# Mutating a nanobody against a Corynebacterium YlxR domain protein

The target, a YlxR domain-containing protein from Corynebacterium: MSQGQRLRTCIATRQKHPDTELLRVVADKGDPSGRRVVPDPSRRLPGRGAWIRPDLEAVELAERTRAFRRALRMSTDVDTGHVREYLAARQQVQSAGNSPCDPELKRKTEH

The starting binder, a 115-residue nanobody: QVQLVESGGALVQPGGSLRLSCAASGFTGGIYLRRWYRQAPGKEREWVAGMFRFIPPTSYEDSVKGRFTISRDDARNTVYLQMNSLKPEDTAVYYCNVLSDDNYWGQGTQVTVSS

This is the structural model for those sequences.
């Protein structure tokens, strides 16, 4: 219970992880489609959230098993485009070793 | 209090260009996600383009990719939508949206693409 570590269940793998290893996602209640899910890396967005391992493999598994819809209490098909775009960009920044705050550096070290 | 004011909507010929602006005021917290939506006559409002605050994928609905560009000017607290190669099917009211502690919407600006 130190330094803000909490265990959360990843909706894709159904395993518990420290929340520092997971991405919170929430339903975007204001989106007119009613289907949009957004990433919440700052954990400040209101509403029901779900936690997922922050990689595209986990997102694909959660999509195939309809875990986003179930965990977020959504009534129909889920649009995860914002989550996928966020994770793709995050992966490039982490591969470059740079802070997420500098988007223009993400492509130079991708190999 | 949060306000979003769009401007720049106009009547243009096919192939033309427009730049929409959305001036934001009254935000006390971080703006997380800035988006443009549009609503054509008789259709539902649909997402067009978006950009995150912290990690920027700019992202676009498929029919506008390569033609539209979302950008921002932090000094003016303004988000833009540059629309090039406009087509009649781009005719719509365009809405600015900001996600922060809630969803905030502007009143919309009319874009009409007609010969």
């Amino acid at each position: 219970m130190s330094q803000g570590q909490r265990l959360r269940t990843c909706i894709a793998t159904r395993q518990k992880h420290p929340d520092t290893e997971l991405l919170r996602v929430v339903a975007d209640k204001g989106d007119p489609s009613g289907r949009r899910v957004v990433p919440d890396p700052s954990r400040r967005l209101p509403g029901r959230g779900a936690w997922i391992r922050p990689d595209l493999e986990a997102v694909e598994l959660a999509e195939r098993t309809r875990a986003f819809r179930r965990a977020l209490r959504m009534s129909t098909d889920v649009d995860t485009g914002h989550v996928r775009e966020y994770l793709a960009a995050r992966q490039q920044v982490q591969s470059a070793g740079n802070s997420p705050c500098d988007p223009e550096l993400k492509r130079k070290t991708e190999h | 209090q949060v306000q979003l004011v769009e401007s720049g909507g106009a009547l243009v010929q096919p192939g033309g260009s427009l730049r929409l602006s959305c001036a934001a005021s009254g935000f006390t917290g971080g703006i997380y996600l800035r988006r443009w939506y549009r609503q054509a006559p008789g259709k539902e409002r649909e997402w067009v383009a978006g950009m995150f605050r912290f990690i920027p994928p700019t992202s676009y609905e498929d029919s506008v990719k390569g033609r539209f560009t979302i950008s921002r000017d932090d000094a003016r607290n303004t988000v833009y939508l540059q629309m090039n190669s406009l087509k009649p099917e781009d005719t719509a009211v365009y809405y600015c949206n900001v996600l922060s502690d809630d969803n905030y919407w502007g009143q919309g600006t009319q874009v009409t693409v007609s010969s």

The site combines a target helix bearing H82, E85, Y86, A89 and R90 with a stretch of loops and strand running from D28 to P46. The binder's CDR2 lies against the helix, while CDR1, CDR3 and several framework residues meet the loops and strand. Residues are numbered sequentially along each chain, without an antibody numbering scheme.

All structures here are computed, and every verdict on binding comes from a predicted interface rather than a measurement. Each candidate is made from the best design so far, called the reference, and compared with it. All mutations are in the binder.

## L33→Q

With L33→Q, the predicted affinity for the target falls steeply. In the reference, this CDR1 leucine only grazes target V38 and H82, yet the candidate cannot be placed reliably on the target. Glutamine may bring a polar amide into a spot better suited to a nonpolar side chain.

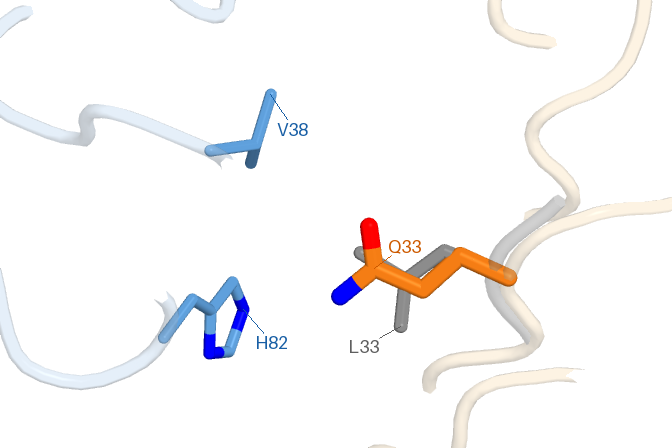
L33→Q overlaid on the earlier pose near target V38 and H82, with the old side chain gray, the new one orange and target residues blue. In every panel, a dashed line is a polar contact in that particular model; the text counts only contacts that most of the models share.

## R35→I, F52→L, P57→K and N103→T

When R35→I, F52→L, P57→K and N103→T enter the reference, modelled binding declines sharply and no dependable pose emerges. Binder R35 forms a salt bridge with target D28, and N103 hydrogen-bonds to the same aspartate. F52 rests against target P39, H82 and Y86, and P57 against A89. Isoleucine cannot supply the charge and leucine lacks the ring, but their effects cannot be separated.

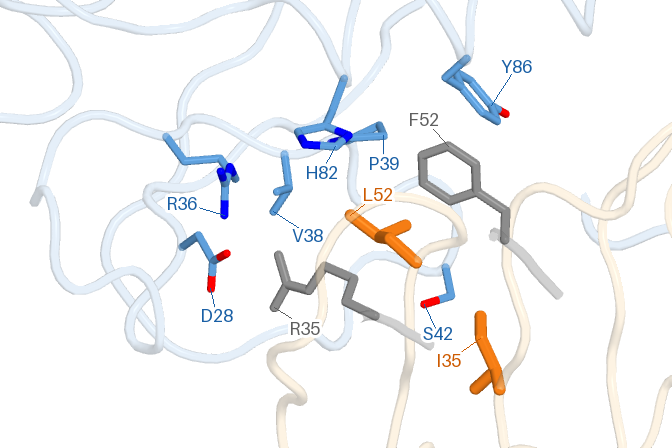
F52→L and R35→I with target D28, R36, P39, H82 and Y86.

## L33→H, F52→V, P56→F and S59→Q

For L33→H, F52→V, P56→F and S59→Q, the prediction is much weaker binding, with an uncertain pose. Valine is probably too short to span target P39, H82 and Y86 as F52 does. The other mutations enlarge binder residues beside target H82, K106 and E85 and could also contribute.

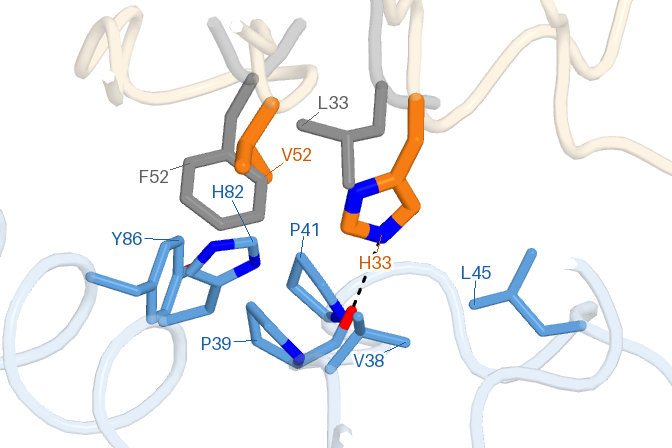
F52→V and L33→H with target V38, P39, H82 and Y86.

## D101→E

With D101→E in place, the candidate is predicted to roughly match the reference, which is retained. Aspartate and glutamate both only brush target P46, so lengthening this CDR3 side chain while keeping its charge changes little.

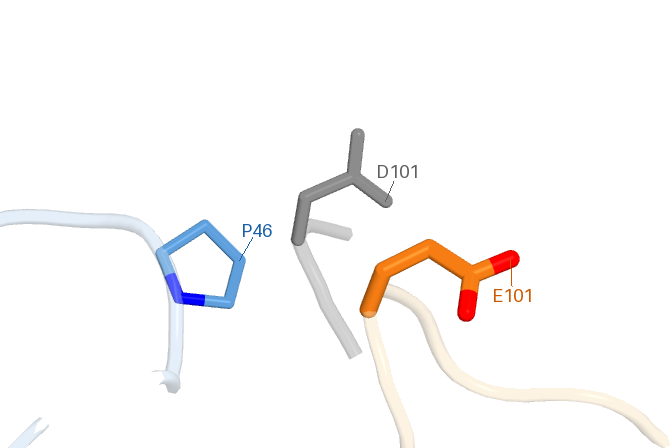
D101→E beside target P46.

## Y32→Q, P56→N, L99→P and D101→N

In this binder, Y32→Q, P56→N, L99→P and D101→N greatly reduce predicted binding and leave the complex unresolved. Binder Y32 hydrogen-bonds to the target's P39 backbone and lies against P39, P41 and L45, while L99 covers V38 and L45. Positions 56 and 101 are peripheral. Lost nonpolar coverage or a proline-constrained CDR3 could be responsible.

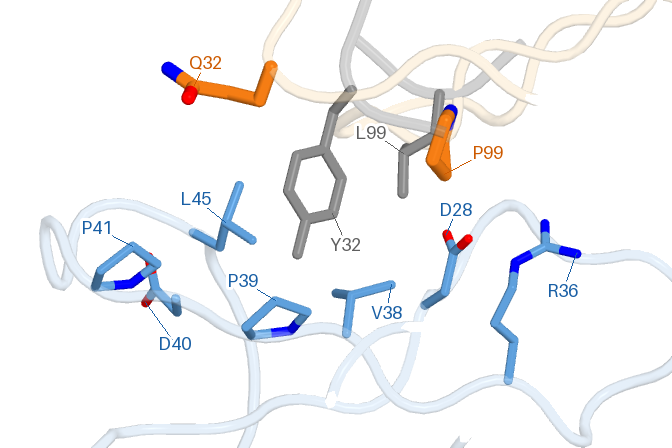
Y32→Q and L99→P with target V38, P39, P41 and L45.

## Y32→F and P56→I

With Y32→F and P56→I, computed affinity drops steeply and no credible pose is found. Phenylalanine keeps the ring that lies against target P39, P41 and L45 but lacks the hydroxyl. Binder P56 hardly meets the target, although its rigidity may shape CDR2. Either change could account for the loss.

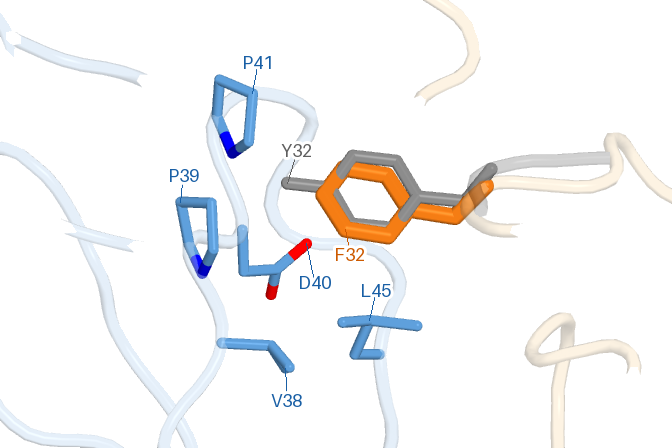
Y32→F with target P39, P41 and L45.

## I55→L, P57→E, S59→V and N103→R

When I55→L, P57→E, S59→V and N103→R are introduced, predicted binding declines heavily and the placement becomes unreliable. Binder I55, P57 and S59 line the target helix from E85 to R90, and N103 bonds to target D28. A glutamate near target E85 may be repelled, and arginine may not fit where asparagine does, but neither idea is tested alone.

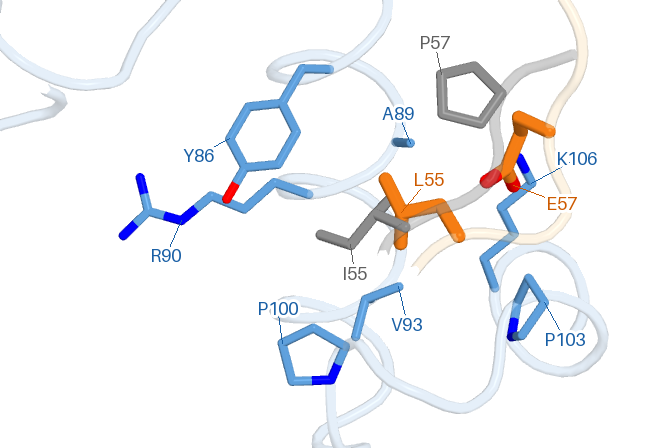
I55→L and P57→E overlaid on the earlier pose near target Y86, A89 and R90.

## L33→M

The mutation L33→M improves predicted binding. Where leucine only skims target V38 and H82, methionine settles against H82, and binder Y32 gains a hydrogen bond to the target's D40 backbone. Given the result with glutamine, the position seems to reward a side chain that is nonpolar as well as flexible. This candidate becomes the reference.

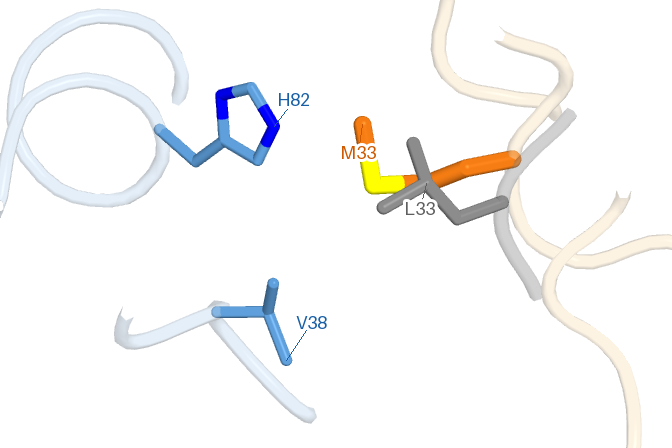
L33→M with target V38 and H82.

## D102→G

With D102→G in place, the candidate is predicted to fall far short of the reference, and its pose is in doubt. Binder D102 has no persistent contact with the target, so the contacts do not explain the loss. Glycine may loosen CDR3 in this particular sequence.

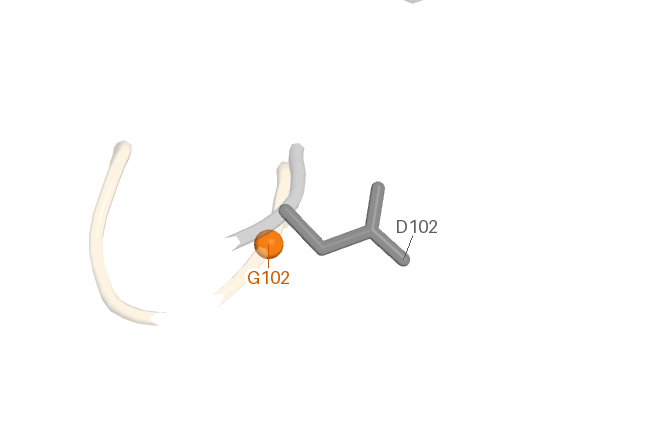
D102→G overlaid on the earlier pose, with no target residue near enough to draw.

## Y32→R, F52→Y, T58→N and S59→N

Here Y32→R, F52→Y, T58→N and S59→N strongly reduce modelled binding, leaving no trustworthy pose. Arginine replaces the ring against target P39, P41 and L45 with a positive charge near target R44. Tyrosine adds a hydroxyl to the tightly surrounded position 52, and asparagine enlarges position 59 beside target E85. Binder T58 has no lasting contact. The cause remains open.

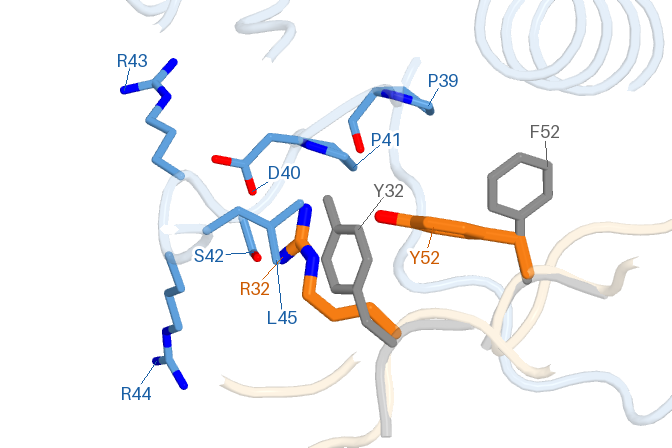
Y32→R and F52→Y overlaid on the earlier pose near target P39, P41, R44 and L45.

## M33→F, P56→S, L99→V and S100→P

With M33→F, P56→S, L99→V and S100→P, predicted affinity falls markedly and no convincing complex forms. A rigid ring may fit against target H82 less well than methionine, and valine shortens the reach toward target V38 and L45. Moving proline out of CDR2 and into CDR3 could also reshape both loops.

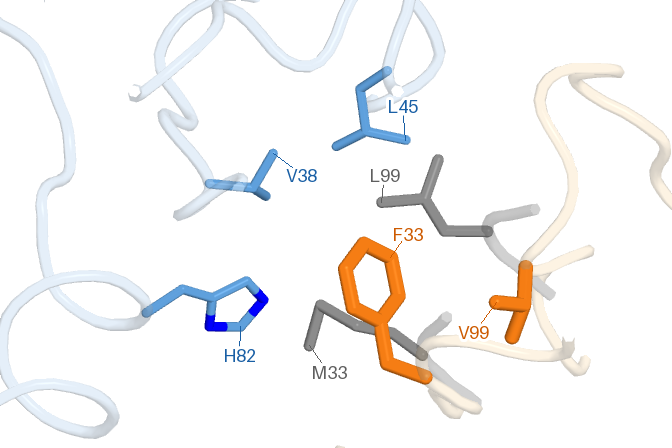
M33→F and L99→V overlaid on the earlier pose near target V38, L45 and H82.

## G30→N

When G30→N is introduced into the reference, predicted binding declines. The binder's glycine has no stable contact, and asparagine only grazes target R44. Meanwhile, binder Y32 loses its bond to the D40 backbone and F52 loses contact with H82. The new side chain appears to disturb this pose while adding little.

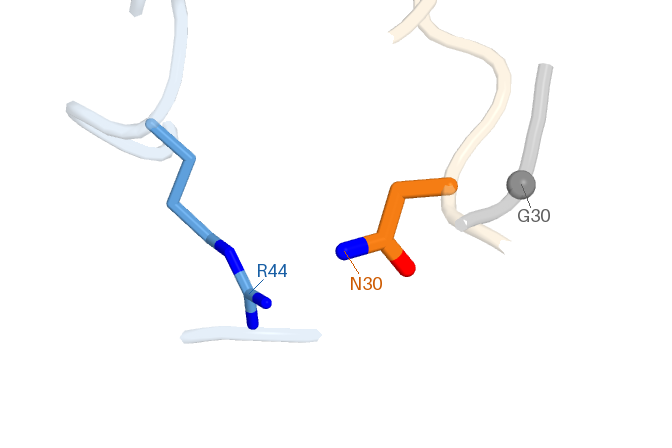
G30→N beside target R44.

## P57→S and S100→A

For P57→S and S100→A, the prediction is much stronger binding. Proline rests on target A89, whereas serine hydrogen-bonds to target E85. Position 100 only brushes target L45 before and after. The pose shifts: binder F52 gains contact with E85, and Y32 gives up its P39 contacts and D40 backbone bond while bonding to the R44 backbone.

Serine offers hydrogen-bond donors that proline lacks, making it the likelier contributor, although neither mutation is tested alone. Both are carried into the new reference.

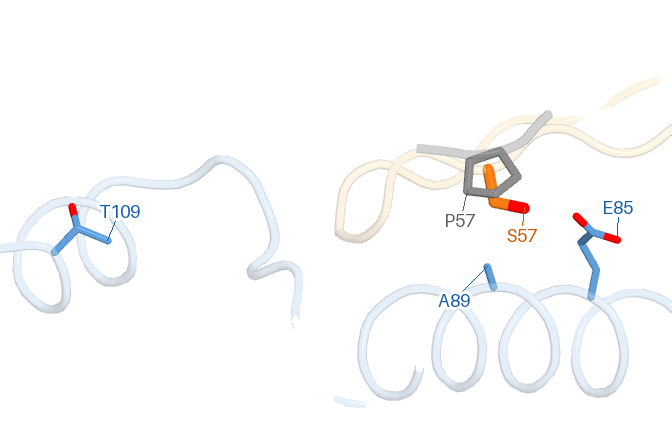
P57→S with target E85 and A89.

## I55→T, T58→I, A100→P and N103→R

With I55→T, T58→I, A100→P and N103→R in place, the candidate is expected to perform far worse than the reference, and its pose is unsettled. Threonine offers less nonpolar surface to target Y86, A89 and R90, and arginine replaces the asparagine bonded to target D28. Positions 58 and 100 make only slight contact, though proline could distort CDR3. No single mutation can be blamed.

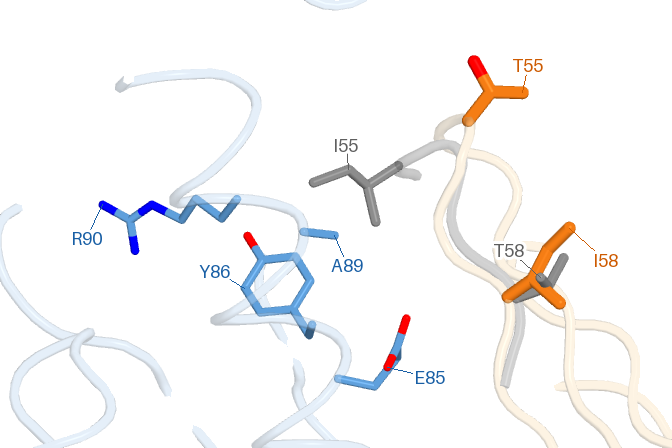
I55→T and T58→I overlaid on the earlier pose near target E85, Y86, A89 and R90.

## G30→N and D102→G

In this binder, G30→N and D102→G leave predicted binding essentially unchanged, and the reference stands. The pose shifts, binder N30 lightly touches target S42, and position 102 stays clear of the target. Each mutation is unfavorable in the previous reference, so their effects apparently depend on the surrounding sequence.

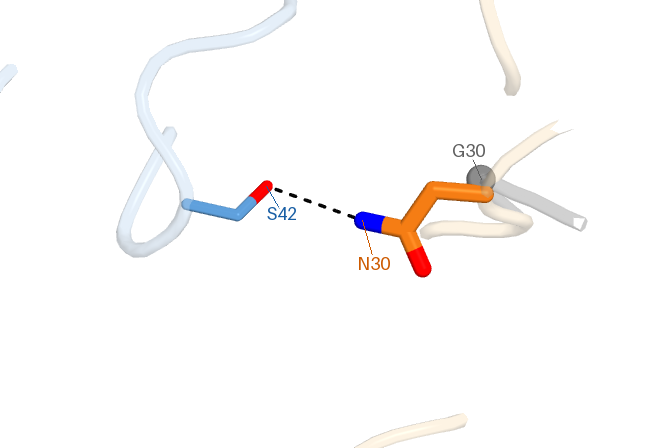
G30→N near target S42, with the old binder overlaid on the new pose.

## Y32→F, R35→T, I55→V and S57→M

With Y32→F, R35→T, I55→V and S57→M, modelled affinity falls sharply and the binder has no reliable placement. In the reference, Y32 hydrogen-bonds to target D40, S42 and the R44 backbone. Binder R35 pairs with D28 and bonds to H82, and S57 bonds to E85. The replacements strip away much of this polar chemistry, while valine trims the contact with the helix, so the loss may be cumulative.

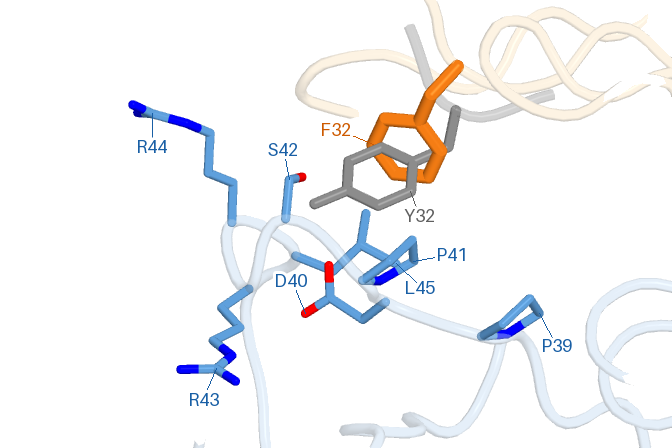
Y32→F overlaid on the earlier pose near target D40, P41, S42, R44 and L45.

## D102→G in the S57/A100 reference

When D102→G is introduced alone, predicted binding holds steady, and the mutation is not kept. Neither residue engages the target. The same change is very costly before P57→S and S100→A, suggesting that the present interface better tolerates a flexible CDR3.

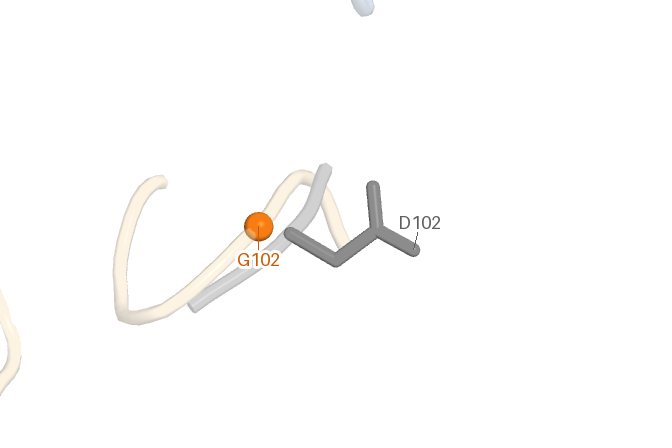
D102→G, with no target residue within drawing range.

## G30→N, Y32→L, F54→N and D101→N

Together, G30→N, Y32→L, F54→N and D101→N improve predicted binding. Leucine gives up the tyrosine's hydrogen bonds and keeps only its contact with target P41. Binder N54 loses the phenylalanine's contacts with P41 and Y86. N30 just reaches target S42 and R44, and N101 just reaches L45 and P46.

The mutated positions thus lose contact overall, but the pose shifts so that binder P56 meets target V93 and S57 bonds to the E85 backbone. Removing bulky rings may let CDR2 sit better on the helix, though no mutation can be credited individually. All are retained.

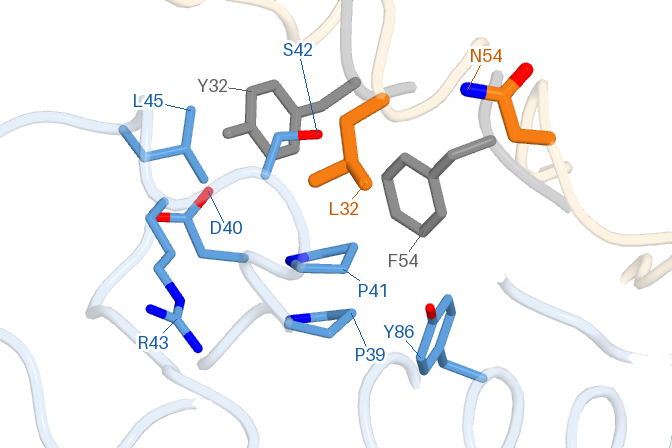
Y32→L and F54→N with target D40, P41, S42, L45 and Y86.

## The resulting design

The best design carries G30→N, Y32→L, L33→M, F54→N, P57→S, S100→A and D101→N. It is predicted to bind far better than the starting binder, and its interface is modelled with confidence.

Its sequence: QVQLVESGGALVQPGGSLRLSCAASGFTGNILMRRWYRQAPGKEREWVAGMFRNIPSTSYEDSVKGRFTISRDDARNTVYLQMNSLKPEDTAVYYCNVLANDNYWGQGTQVTVSS

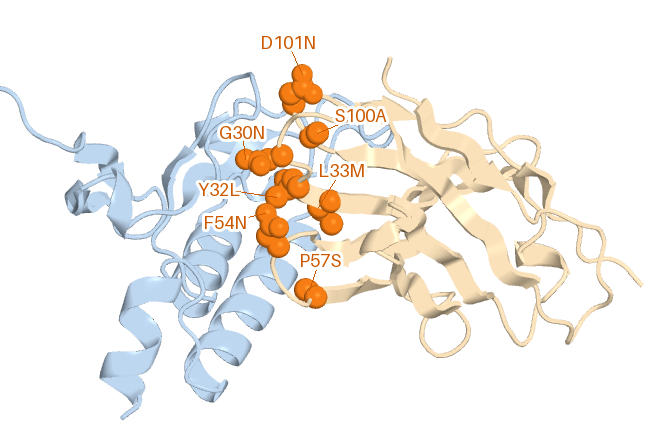
The final complex, with the target pale blue, the binder pale orange and side chains that differ from the start as orange spheres.

## What the target wants from a binder

On the target helix, the predictions favor a flexible, nonpolar methionine at binder position 33 against H82 and a small hydrogen-bonding serine at 57 beside E85. Binder F52 supplies an aromatic ring across P39, H82, E85 and Y86. I55 and P56 provide nonpolar cover from Y86 to V93, and the small S59 lies against E85.

On the loops and strand, the favored design meets target D28 with a positive charge from binder R35 and a hydrogen bond from N103. Framework Y37 bonds to target D31 and joins R45 against P32, while W47 covers R36 and H82. Leucines at 32 and 99 cover target P41 and V38, so position 32 need not be aromatic. These roles rest mainly on modelled contacts, since those positions are never mutated alone.

The predictions disfavor glutamine at 33. They also disfavor every combination that replaces R35, F52, I55, L99 or N103 or puts proline in CDR3, although individual costs are unknown. Positions 30 and 102 are safe to change only in some backgrounds, so a residue with little target contact should not be assumed to be free.